Designing a minibinder against the twitching motility protein PilT

The target is PilT from Spirochaetota, possibly a single domain of it: MNILLDTHIALWSLVDDSRLDKKARTMIEREDNRIFWSVASMWEVAIKHSLKPDRIPLSGAEFLHYCEQAGYECLPIRERHVMALESLPLIHADPFDRILVSQALAEAMVLLTHDTILSGYGEPVVVV

The starting binder has 82 residues: SGLKDPADKFLAEKILKEMKKAIENDDDELFDKLDKEIEELIKKNGGKDGKKEKKVWRRLEVIYKIKKHLRKRKRKKRKKRQ

Predicted structure:
Amino acid sequence: MNILLDTHIALWSLVDDSRLDKKARTMIEREDNRIFWSVASMWEVAIKHSLKPDRIPLSGAEFLHYCEQAGYECLPIRERHVMALESLPLIHADPFDRILVSQALAEAMVLLTHDTILSGYGEPVVVV
Amino acid sequence: SGLKDPADKFLAEKILKEMKKAIENDDDELFDKLDKEIEELIKKNGGKDGKKEKKVWRRLEVIYKIKKHLRKRKRKKRKKRQ
């Protein structure tokens, strides 16, 4: 199974945060699952670290480095992801969440998230 | 020493660098030794809100947690392949 982590799930996975439940841990740790992180999440981390380093203590470069060390695969942003974004229903306004959903749809991945609002996008979204 | 906080930061950073090498070399004995040392430094220096030095220790704790988790996963993969 190809799994795209949202930004919070990726960060929680890197630090083994207790907010990451057992089902999510099992999905991320299964050897037959391919775990992806998006350049969009790196972008979000870089912005938030630059603005409020207290709240997001990793830089974007560190996020990239530790994702690679964890064996997570990079998902670049492609033209087809942006095209899919324009077809998304307007459920909420967070641009980072919206591009992640678009990438999951375009790439036939499961998007793993803690945000229950994202369940409104349907099948690519698994809320944990 | 009476200037424990600045010396403790330097020592913690050194330990985290050595933990990276221990993970790379699959050196579990060295990692376990370093793990005890860094955990003590973090406990000694953590837990207070609103100070710049405490924010630095929060970042060091995040890096420590990441290295601990990476070692755990790498060790689990080694056991599966044996």

Nothing here has been tested at the bench, and all structures and effects on binding come from computation.

The binder meets the site with its third helix. At the centre, binder V62 and I66 cover a hydrophobic patch formed by target L14, V15, P57, L58 and Y66. On one side, binder K55 and R59 pair with target D54 and E62. On the other, binder H69 and R73 hydrogen-bond to the target backbone at S13 and A70. Each mutant is made from, and compared with, the best binder so far, called the incumbent.

1. The first mutant carries V62K and K80T. V62 rests on target P57 and L58, while K80 grazes target E31. These changes sharply decrease the binder's predicted affinity. No reliable pose emerges, plausibly because lysine brings a charge onto a nonpolar patch.

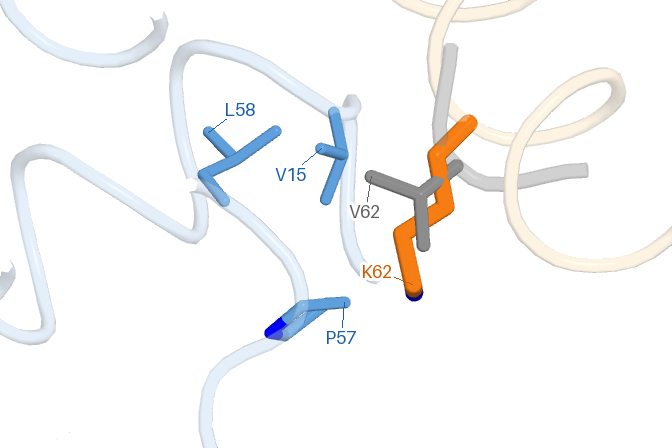
V62K beside target V15, P57 and L58, with the old side chain gray, the new one orange and target residues blue. Here and below, any dashes link polar atoms that lie close in one sampled model; a bond that most other predictions lack is treated as absent in the text.

2. Here R59L, K65P and I66M are examined. R59 bonds to target E62 and the P57 backbone, K65 brushes target V15, and I66 fills the central patch. Predicted binding is greatly diminished, and the binder's placement becomes uncertain. Proline may break the helix, though the lost charge pair could also matter.

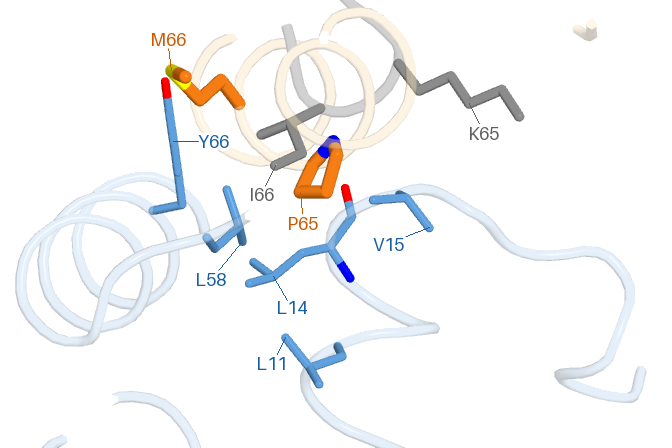
I66M and K65P, overlaid on the earlier pose, with target L11, L14, V15, L58 and Y66.

3. V62Q replaces the valine on target P57 and L58, and R81K alters a residue with no lasting contact. Once they are introduced, the modelled interaction weakens greatly, leaving no dependable pose. The longer, polar glutamine at the centre is the likelier cause.

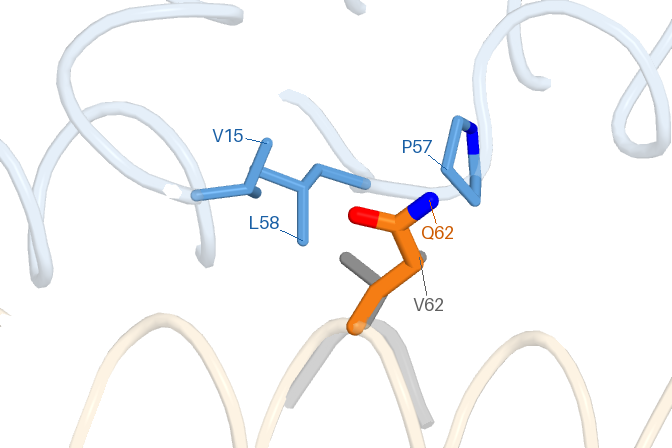
V62Q with target V15, P57 and L58.

4. R58M, R59G and R73L remove three arginines, which respectively skim target D54, bond to target P57 and E62, and hold the target A70 backbone. The mutant's predicted grip loosens. Its pose is unresolved, perhaps because none of the new side chains can replace arginine's polar bonds.

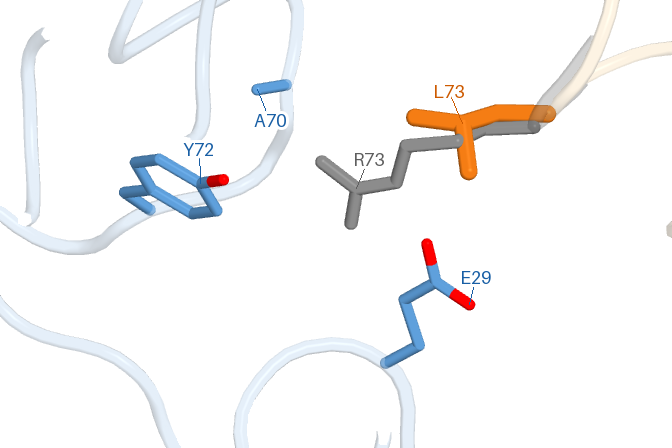
R73L with target E29, A70 and Y72.

5. I63V, K65G and K67A shorten marginal residues: I63 and K67 just reach target Y66, and K65 target V15. For binding, the set is predicted to be detrimental, and no clear pose forms. Such faint contacts explain little, although glycine may destabilize the helix.

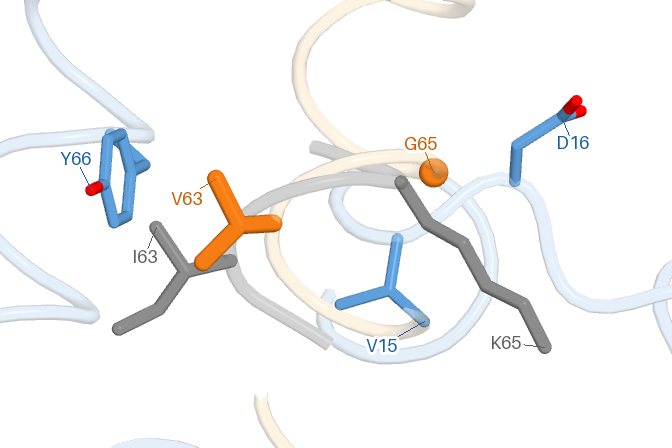
K65G and I63V with target V15, D16 and Y66.

6. K55I and R58I replace a lysine salt-bridged to target D54 and an arginine that grazes it. The modelled complex is far tighter than with the incumbent, and both substitutions are carried forward. I55 lies against target P53 and D54, I58 against target D54 and P57, and binder I63 now settles on target Y66. Covering this proline-containing loop with nonpolar side chains seems worth more than pairing with its charge.

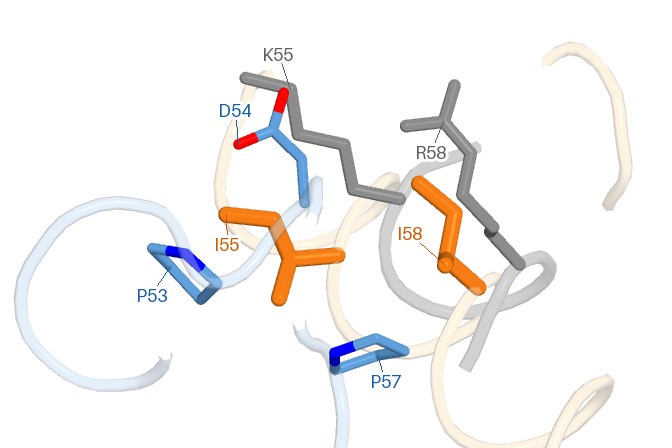
K55I and R58I with target P53, D54 and P57.

7. V62Q now comes with I63A, changing residues that sit on target P57 and L58 and on target Y66. The pair decreases predicted affinity steeply, with no trustworthy pose. The new isoleucines apparently cannot compensate for a disturbed centre.

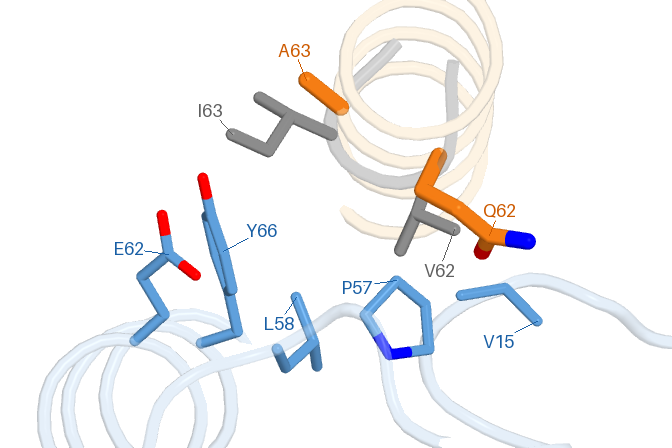
V62Q and I63A with target V15, P57, L58, E62 and Y66.

8. Next come R59K and H69R. R59 pairs with target E62, while H69 bonds to the target S13 backbone and leans on target D16. Computed binding is much diminished, and the pose is undetermined. Position 59 stays positive, so side-chain shape or reach may be responsible at either position.

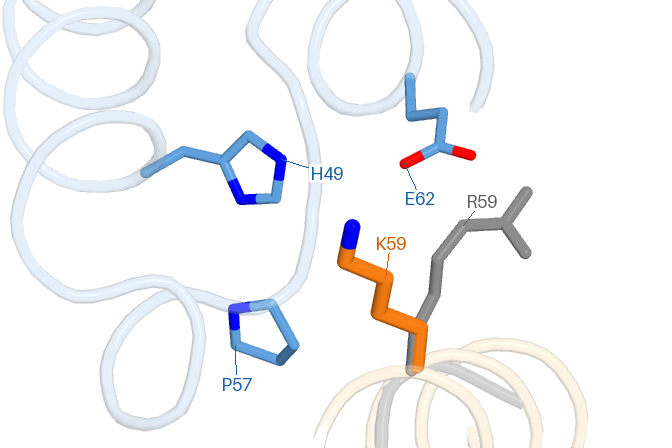
R59K, overlaid on the earlier pose, with target H49, P57 and E62.

9. I63A trims the residue on target Y66, and R73I replaces the one bonded to the target A70 backbone. With both in place, the predicted interaction weakens severely. No convincing pose remains, possibly because two separate supports go at once.

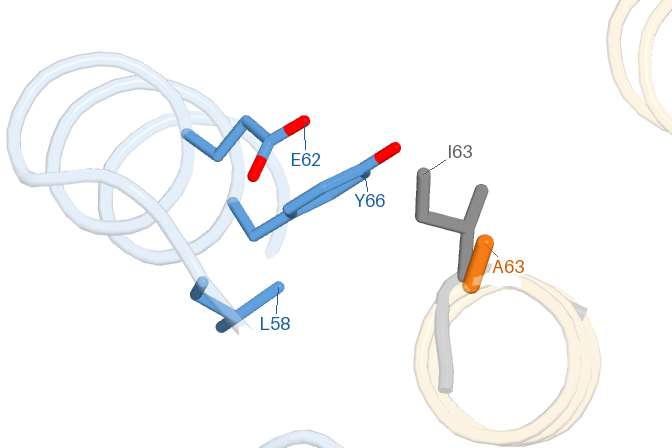
I63A with target L58, E62 and Y66.

10. R59M, K65M and K67V make three basic residues nonpolar. R59 pairs with target E62, K65 lies on target V15, and K67 brushes target Y66. The modelled grip loosens drastically, and the binder cannot be placed reliably. Losing positive charge near an acidic surface is one possible reason.

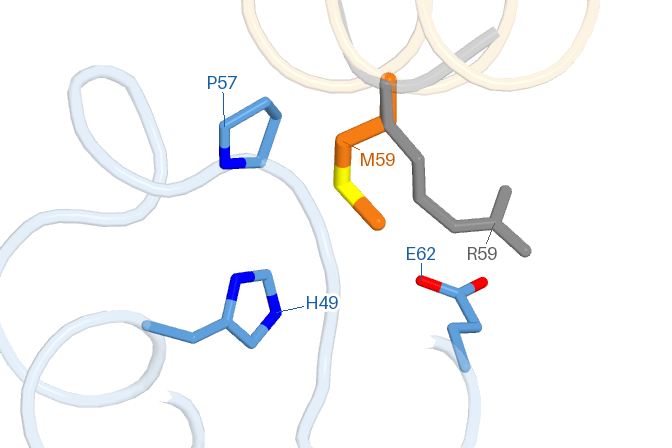
R59M with target H49, P57 and E62.

11. This mutant combines I58V, K67P and L70G. I58 covers target D54 and P57, K67 skims target Y66, and L70 covers target Q69 and A70. The combination is predicted to be highly detrimental and gives no settled pose. Proline and glycine both disfavor helices, so the milder I58V cannot be judged separately.

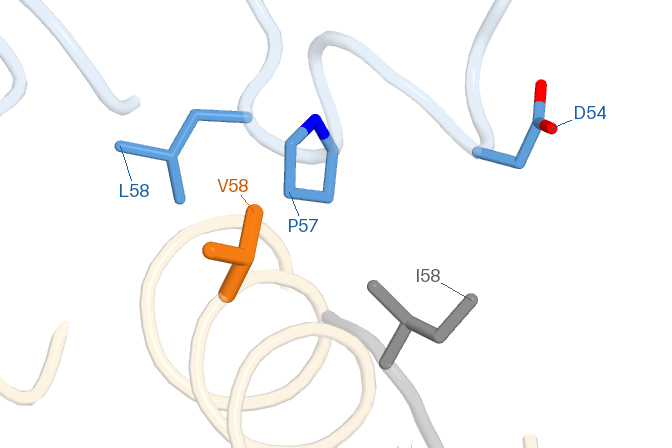
I58V, overlaid on the earlier pose, with target D54, P57 and L58.

12. V62R and K67F replace the valine on target P57 and L58 and the lysine near target Y66. The predicted complex is far looser than with the incumbent. Yet R62 keeps both contacts and adds target V15, F67 meets target Y66, and binder K20 and H69 gain target H65 and V15, respectively. Binder L70 loses target A70. More contacts need not help, and burying arginine's charge probably carries a cost.

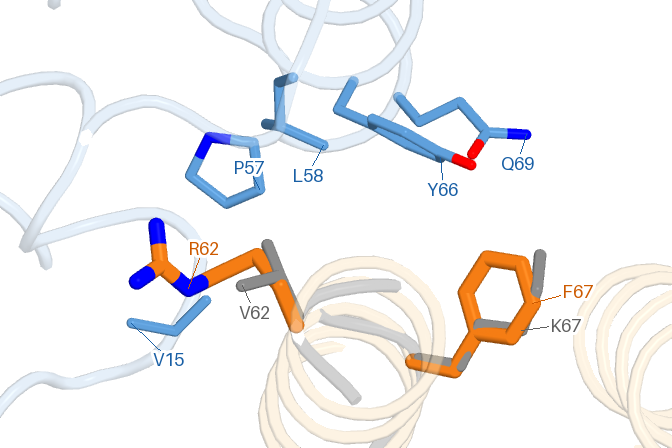
V62R and K67F with target V15, P57, L58, Y66 and Q69.

13. I58R and H69R alter the isoleucine on target D54 and P57 and the histidine at target S13 and D16. They decrease the binder's expected affinity. R58 trades its packing for a hydrogen bond to the target D54 backbone. R69 keeps the histidine's contacts and adds target L14 and Y72, while binder L70 leaves target A70. The lost nonpolar packing may outweigh these gains.

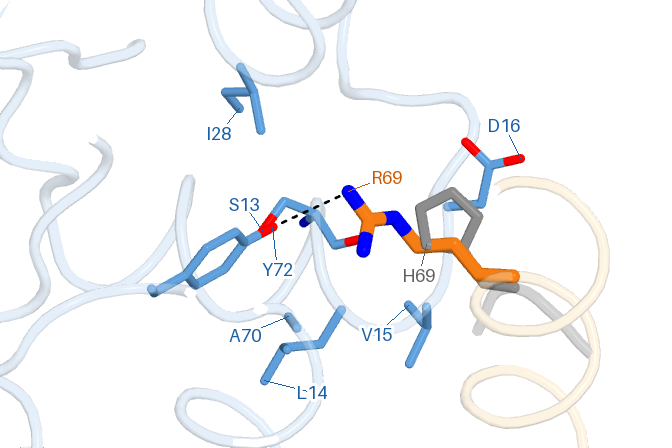
H69R with target S13, L14, V15, D16, A70 and Y72.

14. Here K67Y, H69N and K80R are examined. K67 grazes target Y66, H69 engages target S13 and D16, and K80 now pairs with target E31. Predicted binding is enhanced, and all three are kept. Y67 rests on target Y66, N69 bonds to the backbone of both target S13 and L14, and R80 only brushes target E29 and E31. Binder R73 exchanges its bond to target A70 for bonds to target S13, E29 and Y72. This richer polar network may explain the gain, but no single substitution can be credited.

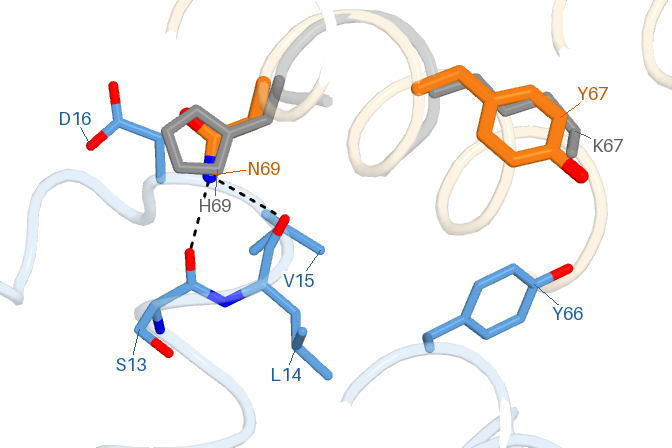
H69N and K67Y with target S13, L14, V15, D16 and Y66.

15. G2S and K9Q change a loop residue and a first-helix residue, neither in steady contact with the target. Once they are introduced, the modelled interaction persists essentially unaltered, and the incumbent stays. The new residues also form no lasting contact, which likely explains the result.

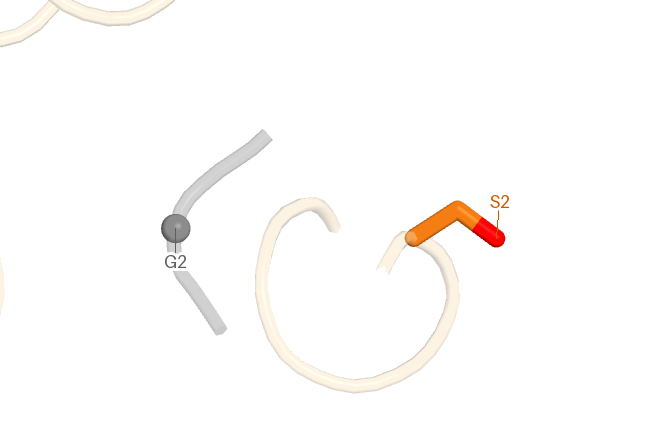
G2S, with the old binder overlaid on the new pose and no target residue close enough to draw.

16. N69L, L70Y and K77R come together. N69 bonds to the target S13 and L14 backbone, L70 sits on target Q69 and A70, and K77 touches target E31. The predicted grip loosens greatly, without a credible pose. Leucine cannot make the asparagine's side-chain hydrogen bonds, and tyrosine may be too bulky.

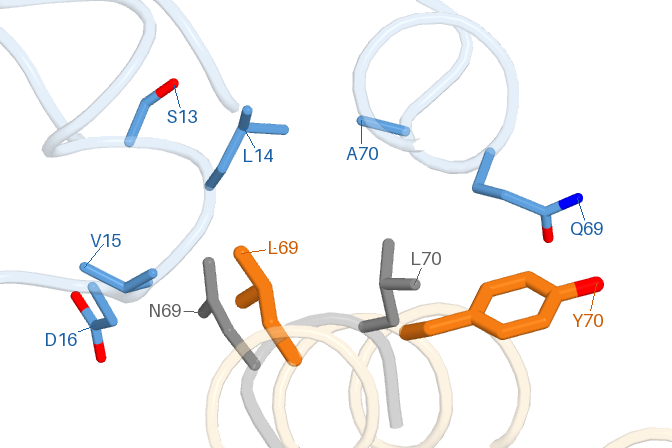
N69L and L70Y with target S13, L14, V15, D16, Q69 and A70.

17. R59H and V62T replace the arginine paired with target E62 and the valine on target P57 and L58. For binding, the pair is predicted to be beneficial, and both are retained. H59 hydrogen-bonds to target E62 and lies against it, T62 preserves the valine's contacts, and binder I66 regains target L58. Threonine has nearly valine's shape, which may be why it is accommodated where longer polar residues seem not to be.

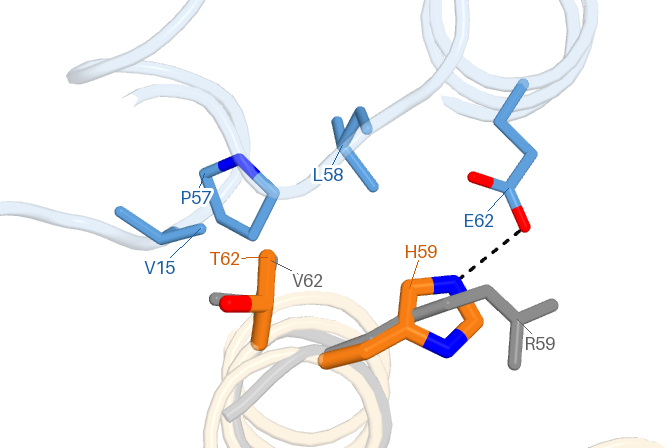
V62T and R59H with target V15, P57, L58 and E62.

18. This mutant carries E53I, H59R and R73K. E53 has no steady partner, H59 engages target E62, and R73 links target S13, E29 and Y72. The computed complex is far looser than with the incumbent. I53 still lacks a partner, R59 restores the salt bridge to target E62, and K73 merely grazes target Y72. Probably lysine cannot reproduce arginine's several simultaneous bonds, though reversing position 59 may contribute.

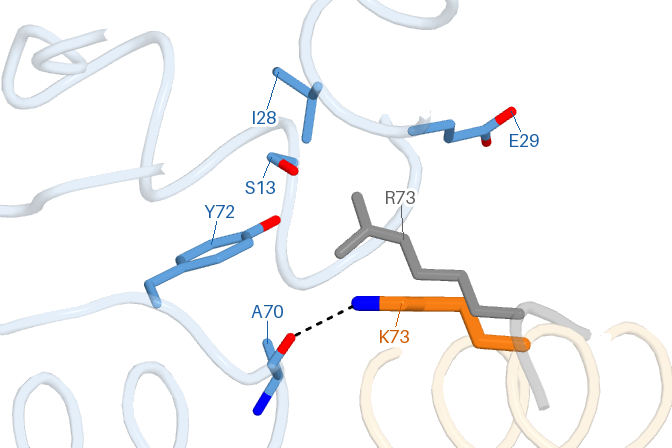
R73K with target S13, I28, E29, A70 and Y72.

The best design is mutant 17, which carries K55I, R58I, R59H, V62T, K67Y, H69N and K80R and is predicted to bind far better than the start: SGLKDPADKFLAEKILKEMKKAIENDDDELFDKLDKEIEELIKKNGGKDGKKEKIVWIHLETIYKIYKNLRKRKRKKRKRRQ

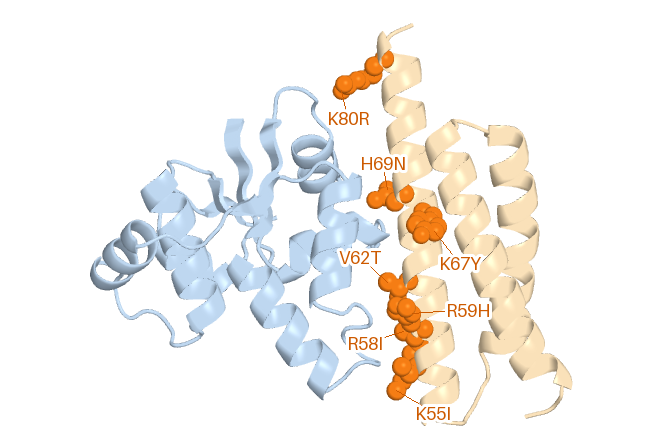
The final complex, with the target pale blue, the binder pale orange and side chains that differ from the start as orange spheres.

Against this target, the predictions favor an unbroken helix with a largely nonpolar face. Binder I55 and I58 cover the target loop from P53 to P57, binder I63 and I66 cover the central patch, and binder L70 rests on target Q69 and A70. Binder position 62 suits a small branched residue, valine or threonine.

Around this core, they favor well-matched polar groups: histidine at binder position 59 for target E62, asparagine at 69 for the target S13 and L14 backbone, and arginine at 73 for target S13, E29 and Y72. Binder K72, K76 and R80 add salt bridges to target D16, E29 and E31.

They disfavor long polar or charged residues at binder position 62, smaller residues at 63, loss of arginine at 73, and proline or glycine within the helix. Because every mutant combines substitutions, each of these single-position preferences remains an inference.